How can a small helical protein cover a surface that is greasy in one place and charged right beside it? This site on a DUF3530 family protein posed that problem. Its strands displayed valine, isoleucine and prolines, while its helices mixed nonpolar side chains with arginines, serines and an aspartate. Burying nonpolar groups is generally favorable, but polar groups that lose their water need new partners.

The target sequence was: MLGIEVCGYPRRRLFAAAVLLAVALPALSQEQKPTEQAPEPSATGAETGNRPLASTGTGERGLSQTFPEASVWLELEDGGRALGLYYPEARLPARGAVVVLADEGDTAASGLAGSLARALASRGWAVLALGLEAPSPALQRILARPVAGAPESGPDAKGAPAESVMIDVVEPEKADDLEARYRNRISQGLEAGLAELVKRGYERPALLGIGQASIYVAGRVLDGANASALIWVAPRFYPVDRADLPERLASLGTPLLDLHPVDSGRGAPGWSPGERLLRAGVESYQQQPIPWLSPPSATLGDVIASRAAAWLESL

The starting design, a 64-residue minibinder with three helices, was: MSEEEYKEQLEEINRLLNKNDYKEAFKLMEKLLKELKESGMDEEYDFIKQMYDFYKDYYKKHYR

Structure prediction before any mutation:
């Protein structure tokens, strides 16, 4: 039984998904732009008013109304659809294309994903940006479970420390199914995004993942996608993924750039895969430090885009 | 300086950083900071200044 969109007609509304970009208020950013302000983000989801639910990752209809010219509805393998935002290169000659997968809980237009997509486009790289829906609270608890060496409780988790077990419908076997469906939907979105860029004439698009998206873009290549390169931006990983990452990537031939935050700010993850990947012989892996400013801003998007573009062009 | 010139210099700085050529990257960032200040490009100046300070501190901690 597929959860296919039943045939909803998106109704046109003045209201759109809201993404808060406190630096560049959308009100009149275009009228008052000295040259220094020309690259204001046009992802101005607040221009038609606030939608409290725009941050859920389920605001695709609102996004498509806010960005009608960029909107591309992708057909997924399971018959569903996902929204991408397409930004053709704004500088010639065309350098290539990138699928950008936003961090967990962000839409294709929100946060760093939006500013990065526009910054890459301004450097000659077409971008198809995809949102990443946050896992449900129940699924997030499953993904965050410890994996240190010995899974405690083995098959009798009922003897484990008392936890607030949701009596709702989430059972242990349904938890595994929830995780698989969640991850498979993301993988299908990435495959559809790559296919869309190929259809538009880009031979081997690169994949870029922000934060928690990092494992999914790598996974897509490990599952056979023909991408020219992988880029991680401030990668973060759930425990299960950290445990397996060096082994899963041991034979990775696709170039991988890891842009990791170094400063003592809150954005830096504690764990870094770099030393372990290098020890595992992943020669295609390169780690480079970036500043991590809180929260991401349009300036950070330019930093990331410049580093990524320069690296892609060096390949 | 023009927006295109700025982007070109930023690209070269990042190419050097990707190669761990910090000393040349610092020279270009210092030159760019001067040009941005003279051009009144305050947002770009603040951005490059943050990059410069970050990589200077990183270089000091990891290469000396």
């Amino acid at each position: 039984m597929l959860g296919i969109e039943v045939c909803g007609y998106p109704r046109r509304r003045l209201f759109a998904a809201a993404v808060l970009l406190a630096v560049a208020l959308p009100a009149l950013s275009q009228e008052q732009k000295p040259t220094e302000q020309a690259p204001e983000p046009s992802a101005t989801g607040a221009e038609t008013g606030n939608r409290p639910l725009a941050s859920t990752g389920t605001g695709e209809r609102g996004l498509s109304q806010t960005f009608p010219e960029a909107s591309v509805w992708l057909e997924l393998e399971d018959g569903g659809r996902a929204l991408g935002l397409y930004y053709p290169e704004a500088r010639l000659p065309a350098r290539g294309a990138v699928v950008v997968l936003a961090d967990e809980g962000d839409t294709a237009a929100s946060g760093l994903a939006g500013s990065l997509a526009r910054a890459l486009a301004s450097r000659g790289w077409a971008v198809l940006a995809l949102g990443l829906e946050a896992p449900s609270p129940a699924l997030q608890r499953i993904l965050a479970r410890p994996v240190a060496g010995a899974p405690e409780s083995g098959p009798d988790a009922k003897g484990a420390p008392a936890e607030s077990v949701m009596i709702d419908v989430v059972e242990p076997e349904k938890a595994d199914d929830l995780e698989a469906r969640y991850r498979n939907r993301i993988s299908q979105g990435l495959e559809a995004g790559l296919a869309e860029l190929v259809k538009r004439g880009y031979e081997r698009p690169a994949l870029l993942g922000i934060g928690q998206a990092s494992i999914y873009v790598a996974g897509r290549v490990l599952d056979g996608a023909n991408a020219s390169a992988l880029i991680w931006v401030a990668p973060r990983f759930y425990p299960v993924d950290r445990a397996d990452l060096p082994e899963r990537l041991a034979s990775l031939g696709t170039p991988l750039l890891d842009l990791h935050p170094v400063d003592s700010g809150r954005g830096a993850p504690g764990w870094s895969p770099g030393e372990r990947l290098l020890r595992a012989g992943v020669e295609s892996y390169q780690q480079q430090p970036i500043p991590w400013l809180s929260p991401p801003s349009a300036t950070l998007g330019d930093v990331i885009a410049s580093r990524a573009a320069a690296w892609l062009e060096s390949l | 300086m023009s927006e295109e010139e700025y982007k070109e210099q930023l690209e070269e700085i990042n190419r050097l950083l990707n190669k761990n050529d910090y000393k040349e990257a610092f020279k270009l960032m210092e030159k760019l900071l001067k040009e941005l200040k003279e051009s009144g490009m305050d947002e770009e100046y603040d951005f490059i200044k943050q990059m410069y300070d970050f990589y200077k501190d990183y270089y000091k901690k990891h290469y000396r």

All structures and binding outcomes described here were computed, and none was measured. Each step made one or more substitutions in the binder and was compared with the reference, meaning the best design up to that point.

## Step 1: N18Q

N18Q appeared highly detrimental to predicted binding. In binder helix 1, Asn18 had hydrogen-bonded to target Gln286, Gln288 and Arg307. Glutamine carries the same amide one carbon farther out, which may not have suited this arrangement, but the variant could not be placed reliably enough to tell. The starting design remained the reference.

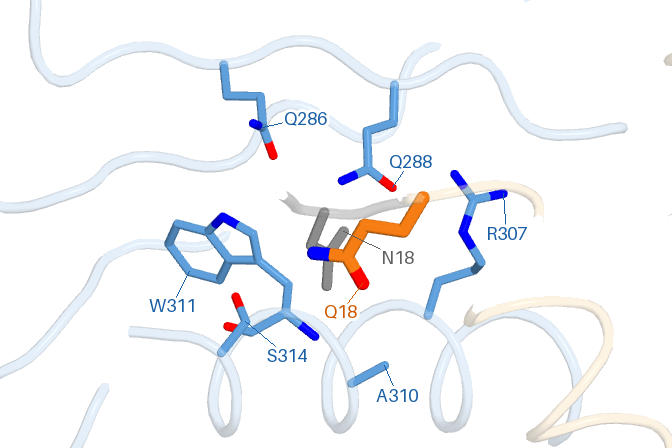
N18Q is shown with the old side chain in gray, the new one in orange, and target residues, including Gln286, Gln288 and Arg307, in blue. The close-ups each come from a single predicted structure, whose polar contacts are dashed; the text follows the consensus of the predictions, so the two can differ.

## Step 2: F47V

In the modelled complex, the F47V variant bound about as favorably as the reference. Phe47, in binder helix 3, had rested against target Thr299, Asp302 and Val303, whereas valine only grazed Val303. The ring apparently contributed less than its contacts suggested. Valine was not adopted.

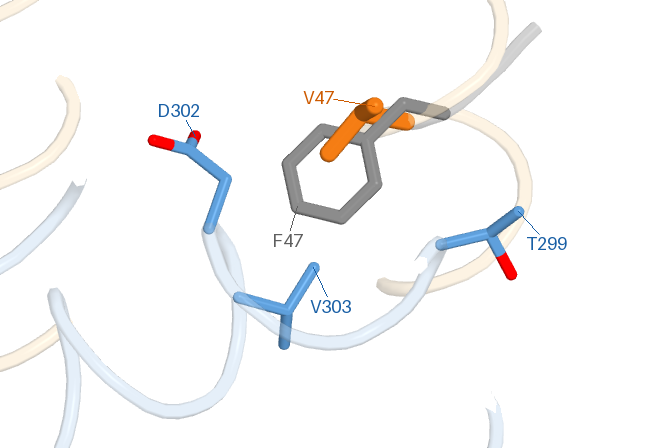
F47V is shown beside target Thr299, Asp302 and Val303.

## Step 3: F54E

What F54E did, basically, was reduce predicted binding. Phe54, in binder helix 3, had covered target Val262, Pro289, Ile290 and Pro291, and the variant found no convincing position on the target. A carboxylate on this nonpolar patch would probably shed water without gaining a partner. Phenylalanine stayed.

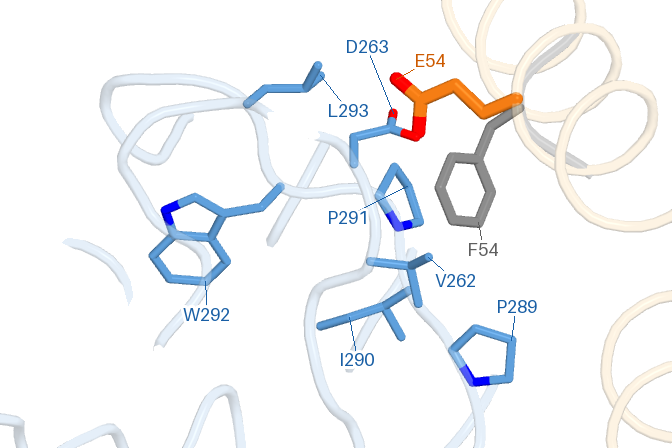
F54E is laid onto the earlier design's pose, near target Val262, Pro289, Ile290 and Pro291.

## Step 4: F47M

In the F47M variant, the computed interaction with the target was strengthened. The binder shifted, and its Met47 kept only target Val303 of the ring's three partners. The contacts alone did not explain the gain, though a flexible chain may have settled more easily than a rigid ring while reaching farther than valine. This variant became the reference.

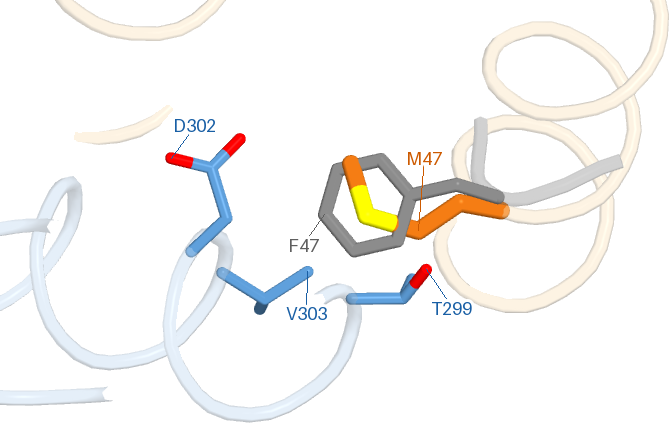
F47M is shown with target Thr299, Asp302 and Val303.

## Step 5: K60E

For the K60E variant, predicted binding persisted essentially unchanged. Although the binder moved somewhat, neither lysine nor glutamate at this helix 3 position made lasting contact with the target, which probably explained why reversing the charge mattered little. The substitution was not kept.

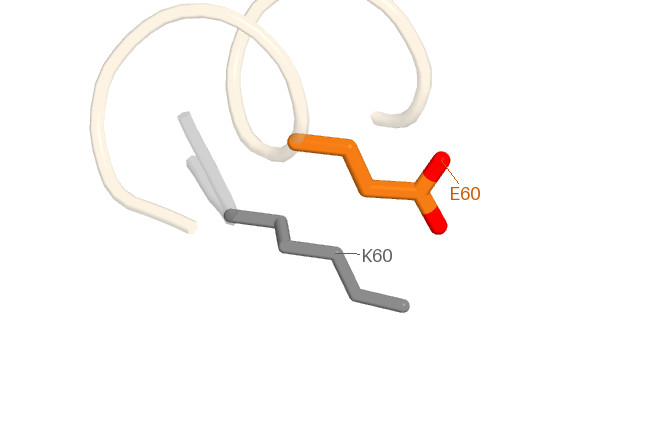
K60E is shown with no target residue near enough to draw.

## Step 6: Y58F

Grafting Y58F onto the reference greatly loosened its predicted grip. Tyr58, in binder helix 3, had lain against target Val262 and Pro289, and without its hydroxyl no dependable binding arrangement emerged. No hydrogen bond to the target had been seen for that group, so the size of the loss went unexplained. Tyrosine was retained.

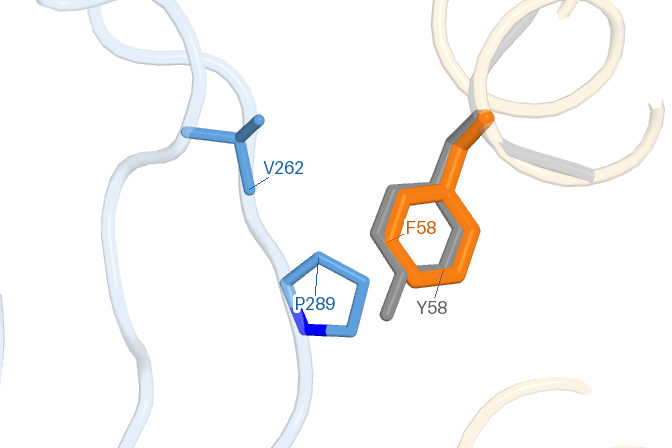
Y58F is overlaid on the earlier design's pose, beside target Val262 and Pro289.

## Step 7: N14D, F26L and K27D

Together, N14D, F26L and K27D appeared beneficial to predicted binding. Asn14, in binder helix 1, had hydrogen-bonded to target Ser306 and Arg307. In a shifted pose, aspartate kept the bond to Ser306, formed a salt bridge with Arg307 and touched Ala310. Binder positions 26 and 27, in helix 2, had no stable target contact before or after.

The new charge pair was a plausible source of the gain, although this step did not separate the substitutions. All three were carried forward.

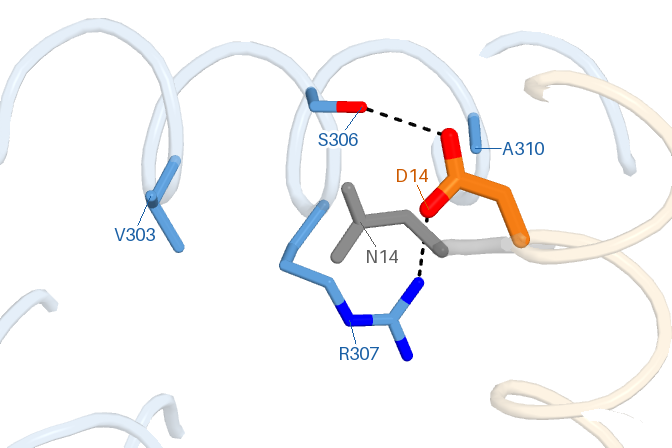
N14D is shown among target Val303, Ser306, Arg307 and Ala310.

## Step 8: L17Q, Y55Q and D57T

In the modelled complex, the variant with L17Q, Y55Q and D57T bound far less favorably than the reference, and in a different pose. Binder Tyr55 had lain against target Pro289 and hydrogen-bonded to its backbone and to Arg307, while binder Asp57 had touched target Ser264. Neither replacement in helix 3 held a contact.

In binder helix 1, Gln17 hydrogen-bonded to target Arg307 where leucine had packed. Losing the tyrosine may have mattered most, but the effects were entangled, and the set was discarded.

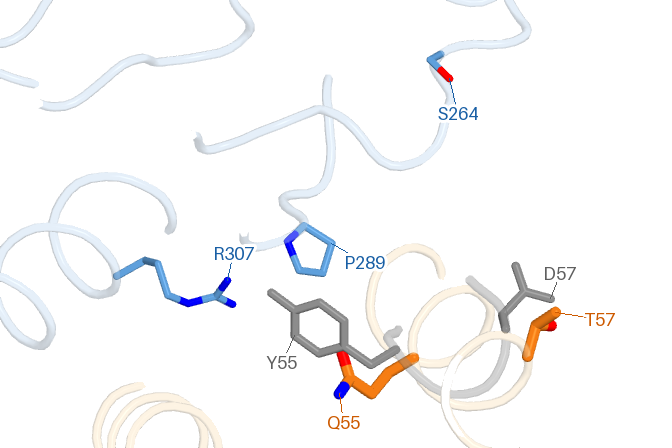
Y55Q and D57T are shown with target Ser264, Pro289 and Arg307.

## Step 9: D14Q

The effect of D14Q was to reduce predicted binding. The pose shifted, and binder Gln14 hydrogen-bonded to target Ser306 and Arg307, but a neutral amide could not preserve the salt bridge to Arg307. This single substitution suggested that aspartate's charge, its shorter reach or both suited the position. Aspartate stayed.

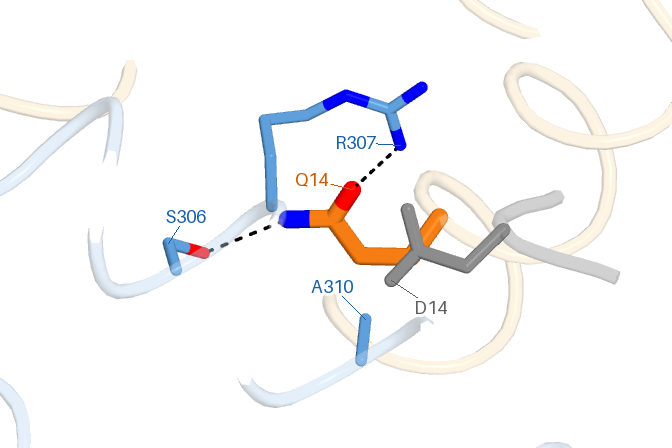
D14Q is shown facing target Ser306, Arg307 and Ala310.

## Step 10: E11D, Q50A, M51Y and F54V

With E11D, Q50A, M51Y and F54V, the computed interaction was strengthened. In binder helix 1, Glu11 had lacked a steady partner in the reference, whereas Asp11 formed a salt bridge with target Arg123 and a hydrogen bond with Ser306. In helix 3, position 50 exchanged target Val303 for Leu293, Tyr51 reached target Pro291 as well as Val303, and Val54 still covered target Val262, Pro289 and Pro291. Unlike glutamate, valine kept position 54 nonpolar.

The binder also shifted, bringing its Leu10 against target Asp302, Val303 and Ser306, while its Asn18 lost bonds to target Gln286 and Arg307. No substitution could be credited alone, and all four entered the reference.

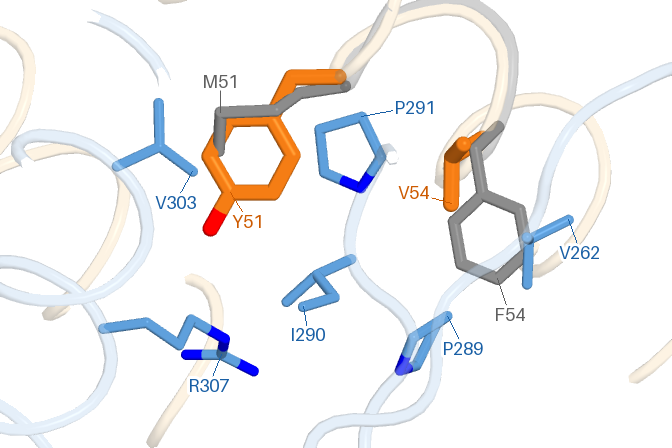
F54V and M51Y are shown near target Val262, Pro289, Pro291 and Val303, with the old binder laid onto the new pose.

## Step 11: M47T and Y51V

For the variant with M47T and Y51V, predicted binding deteriorated. Binder Met47 had by now nestled among target Leu293, Thr299, Leu300 and Val303, of which threonine reached only Thr299. Binder Val51 kept target Pro291 but lost Val303. The shorter side chains probably left this surface underfilled, outweighing a regained salt bridge between binder Asp14 and target Arg307. Neither was kept.

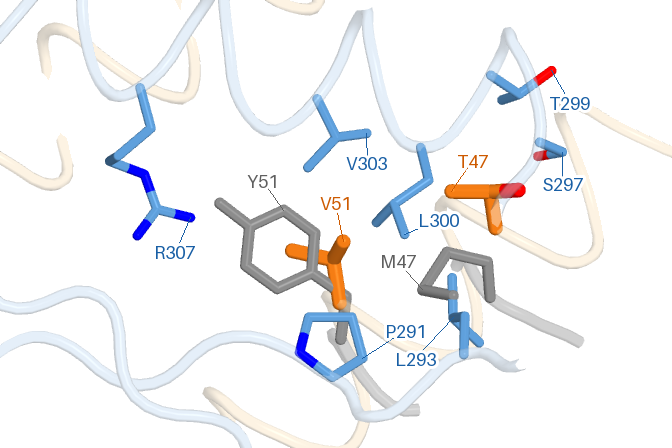
M47T and Y51V are shown against target Pro291, Leu293, Thr299, Leu300 and Val303.

## Step 12: K23E

Grafting K23E onto the reference left its predicted grip about the same. Position 23, in binder helix 2, engaged no target residue steadily with either charge, so there was apparently little to gain or lose. The reference stood.

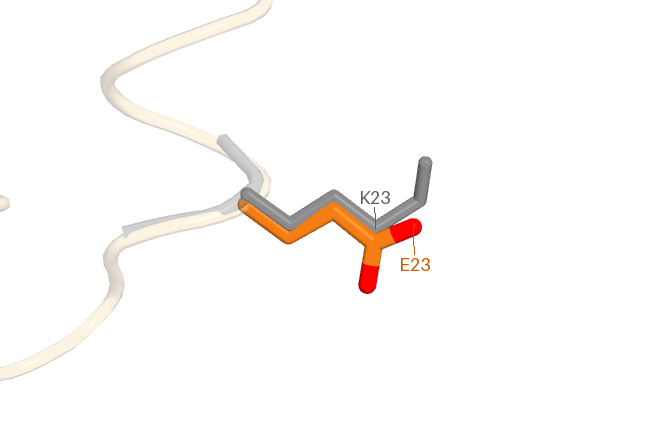
K23E is shown without target residues, none being close enough to draw.

## Step 13: E4Y, D11L, D14Y and Y51D

The combination of E4Y, D11L, D14Y and Y51D appeared severely detrimental to predicted binding and yielded no trustworthy pose. Binder Glu4 had had no regular partner, but Asp11 and Asp14 had between them engaged target Arg123, Ser306 and Arg307, and binder Tyr51 had covered target Pro291 and Val303. Removing acids near arginines while adding one to a nonpolar patch probably mismatched both regions. The set was dropped.

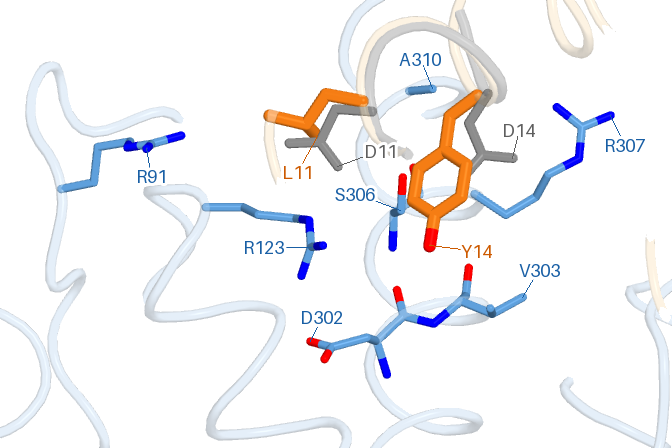
D14Y and D11L are laid onto the earlier design's pose, near target Arg91, Arg123, Ser306 and Arg307.

## Step 14: N18Q

In the modelled complex, the N18Q variant bound more favorably than the reference and replaced it. Binder Asn18 had come to touch target Ala310 and hydrogen-bond to Ser314. Glutamine kept both contacts, added a hydrogen bond to target Gln288 and leaned against Trp311.

The same substitution had fared very badly in step 1. The binder had since shifted, and the extra carbon now seemed to supply useful reach, a reminder that a substitution's value depends on its surroundings.

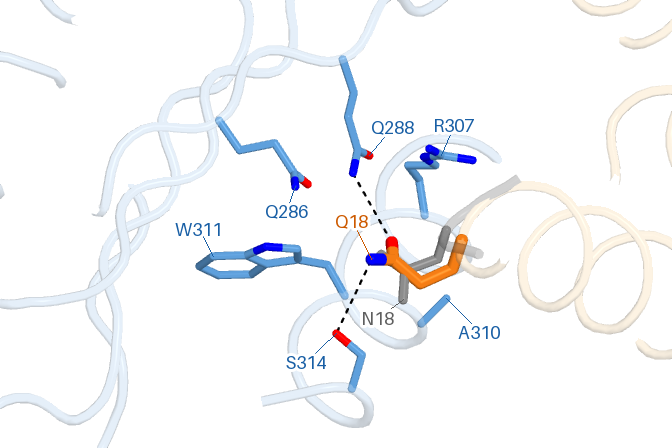
N18Q is shown with target Gln288, Ala310, Trp311 and Ser314.

## Step 15: K23E and Y55W

What K23E and Y55W did together was boost predicted binding. Binder Trp55 gave up tyrosine's hydrogen bonds but spread its larger ring over target Gln288 and Pro289. Binder Gln18 switched a hydrogen bond from target Gln288 to Arg307, while binder Asp14 and Leu17 each lost a contact with that arginine.

Because K23E had been neutral alone and still made no lasting contact, tryptophan was the likely contributor. Both substitutions were carried forward.

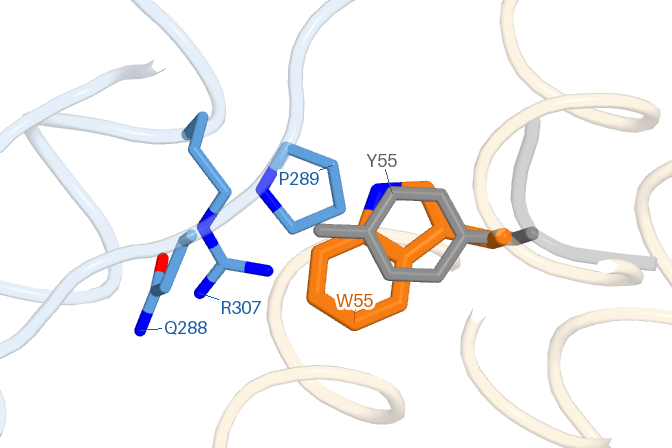
Y55W is shown beside target Gln288, Pro289 and Arg307.

## Step 16: D14Y, E44Y and W55V

In the variant with D14Y, E44Y and W55V, the computed interaction was greatly weakened, and the binder's placement became uncertain. Its Asp14 had bonded to target Ser306 and Arg307, its Glu44 in helix 3 had touched target Thr299, and its Trp55 had covered target Gln288 and Pro289. Losing both a salt bridge and a broad ring was a plausible cause, though the individual costs were unknown. None was adopted.

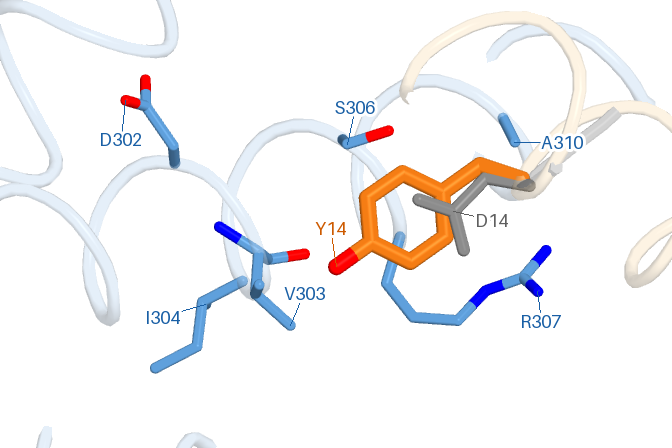
D14Y is overlaid on the earlier design's pose, near target Val303, Ser306, Arg307 and Ala310.

## Step 17: K7A

For the K7A variant, predicted binding remained much as it was. Lys7, in binder helix 1, had formed a salt bridge with target Asp302, whereas alanine merely brushed Arg123. Binder Ala50 also gained contact with target Pro291. The bridge may have barely repaid the cost of taking two charges from water. The reference was unchanged.

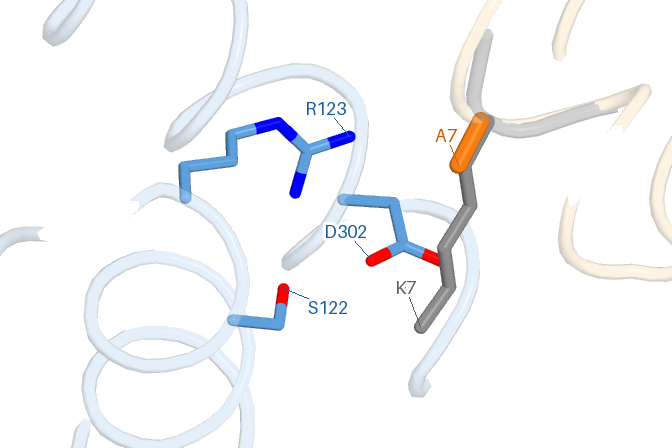
K7A is shown with target Ser122, Arg123 and Asp302.

## The resulting design

The best design came from step 15. It was predicted to bind far better than the start, with a confidently modelled interface.

Its sequence was: MSEEEYKEQLDEIDRLLQKNDYEEALDLMEKLLKELKESGMDEEYDMIKAYYDVWKDYYKKHYR

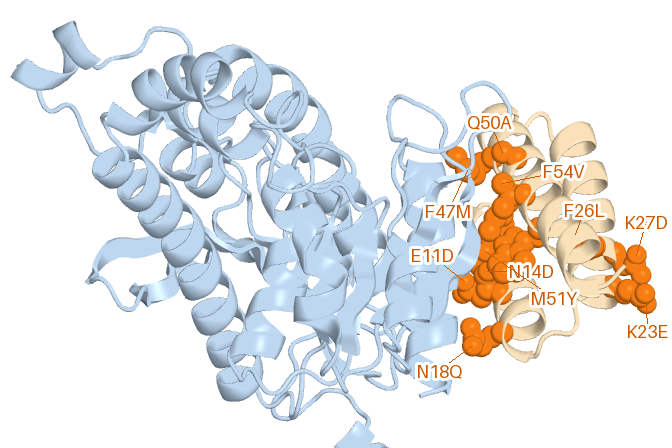
The whole final complex is shown with the target in pale blue, the binder in pale orange, and side chains that differ from the start as orange spheres.

## What this target wants from a binder

Along binder helix 1, the predictions favored short acidic side chains: Asp11 facing target Arg91 and Arg123, and Asp14 facing target Ser306 and Arg307. Binder Leu10 supplied packing beside them. Glutamine at position 18 was favored only after that position had come to lie by target Ala310 and Ser314.

Along binder helix 3, they favored nonpolar coverage: flexible Met47 and aromatic Tyr51 around target Val303, a nonpolar residue at position 54, and Trp55 and Tyr58 against target Pro289. Support for Asp11, Ala50, Tyr51 and Val54 in the binder came only from combined substitutions.

The predictions argued against an acid at binder position 54, glutamine at 14 and removal of the Tyr58 hydroxyl. They also disfavored combinations that shortened positions 47 and 51, removed the ring at 55, or placed tyrosine at 14 or an acid at 51. Changing the charge at binder positions 7, 23 and 60 made little predicted difference.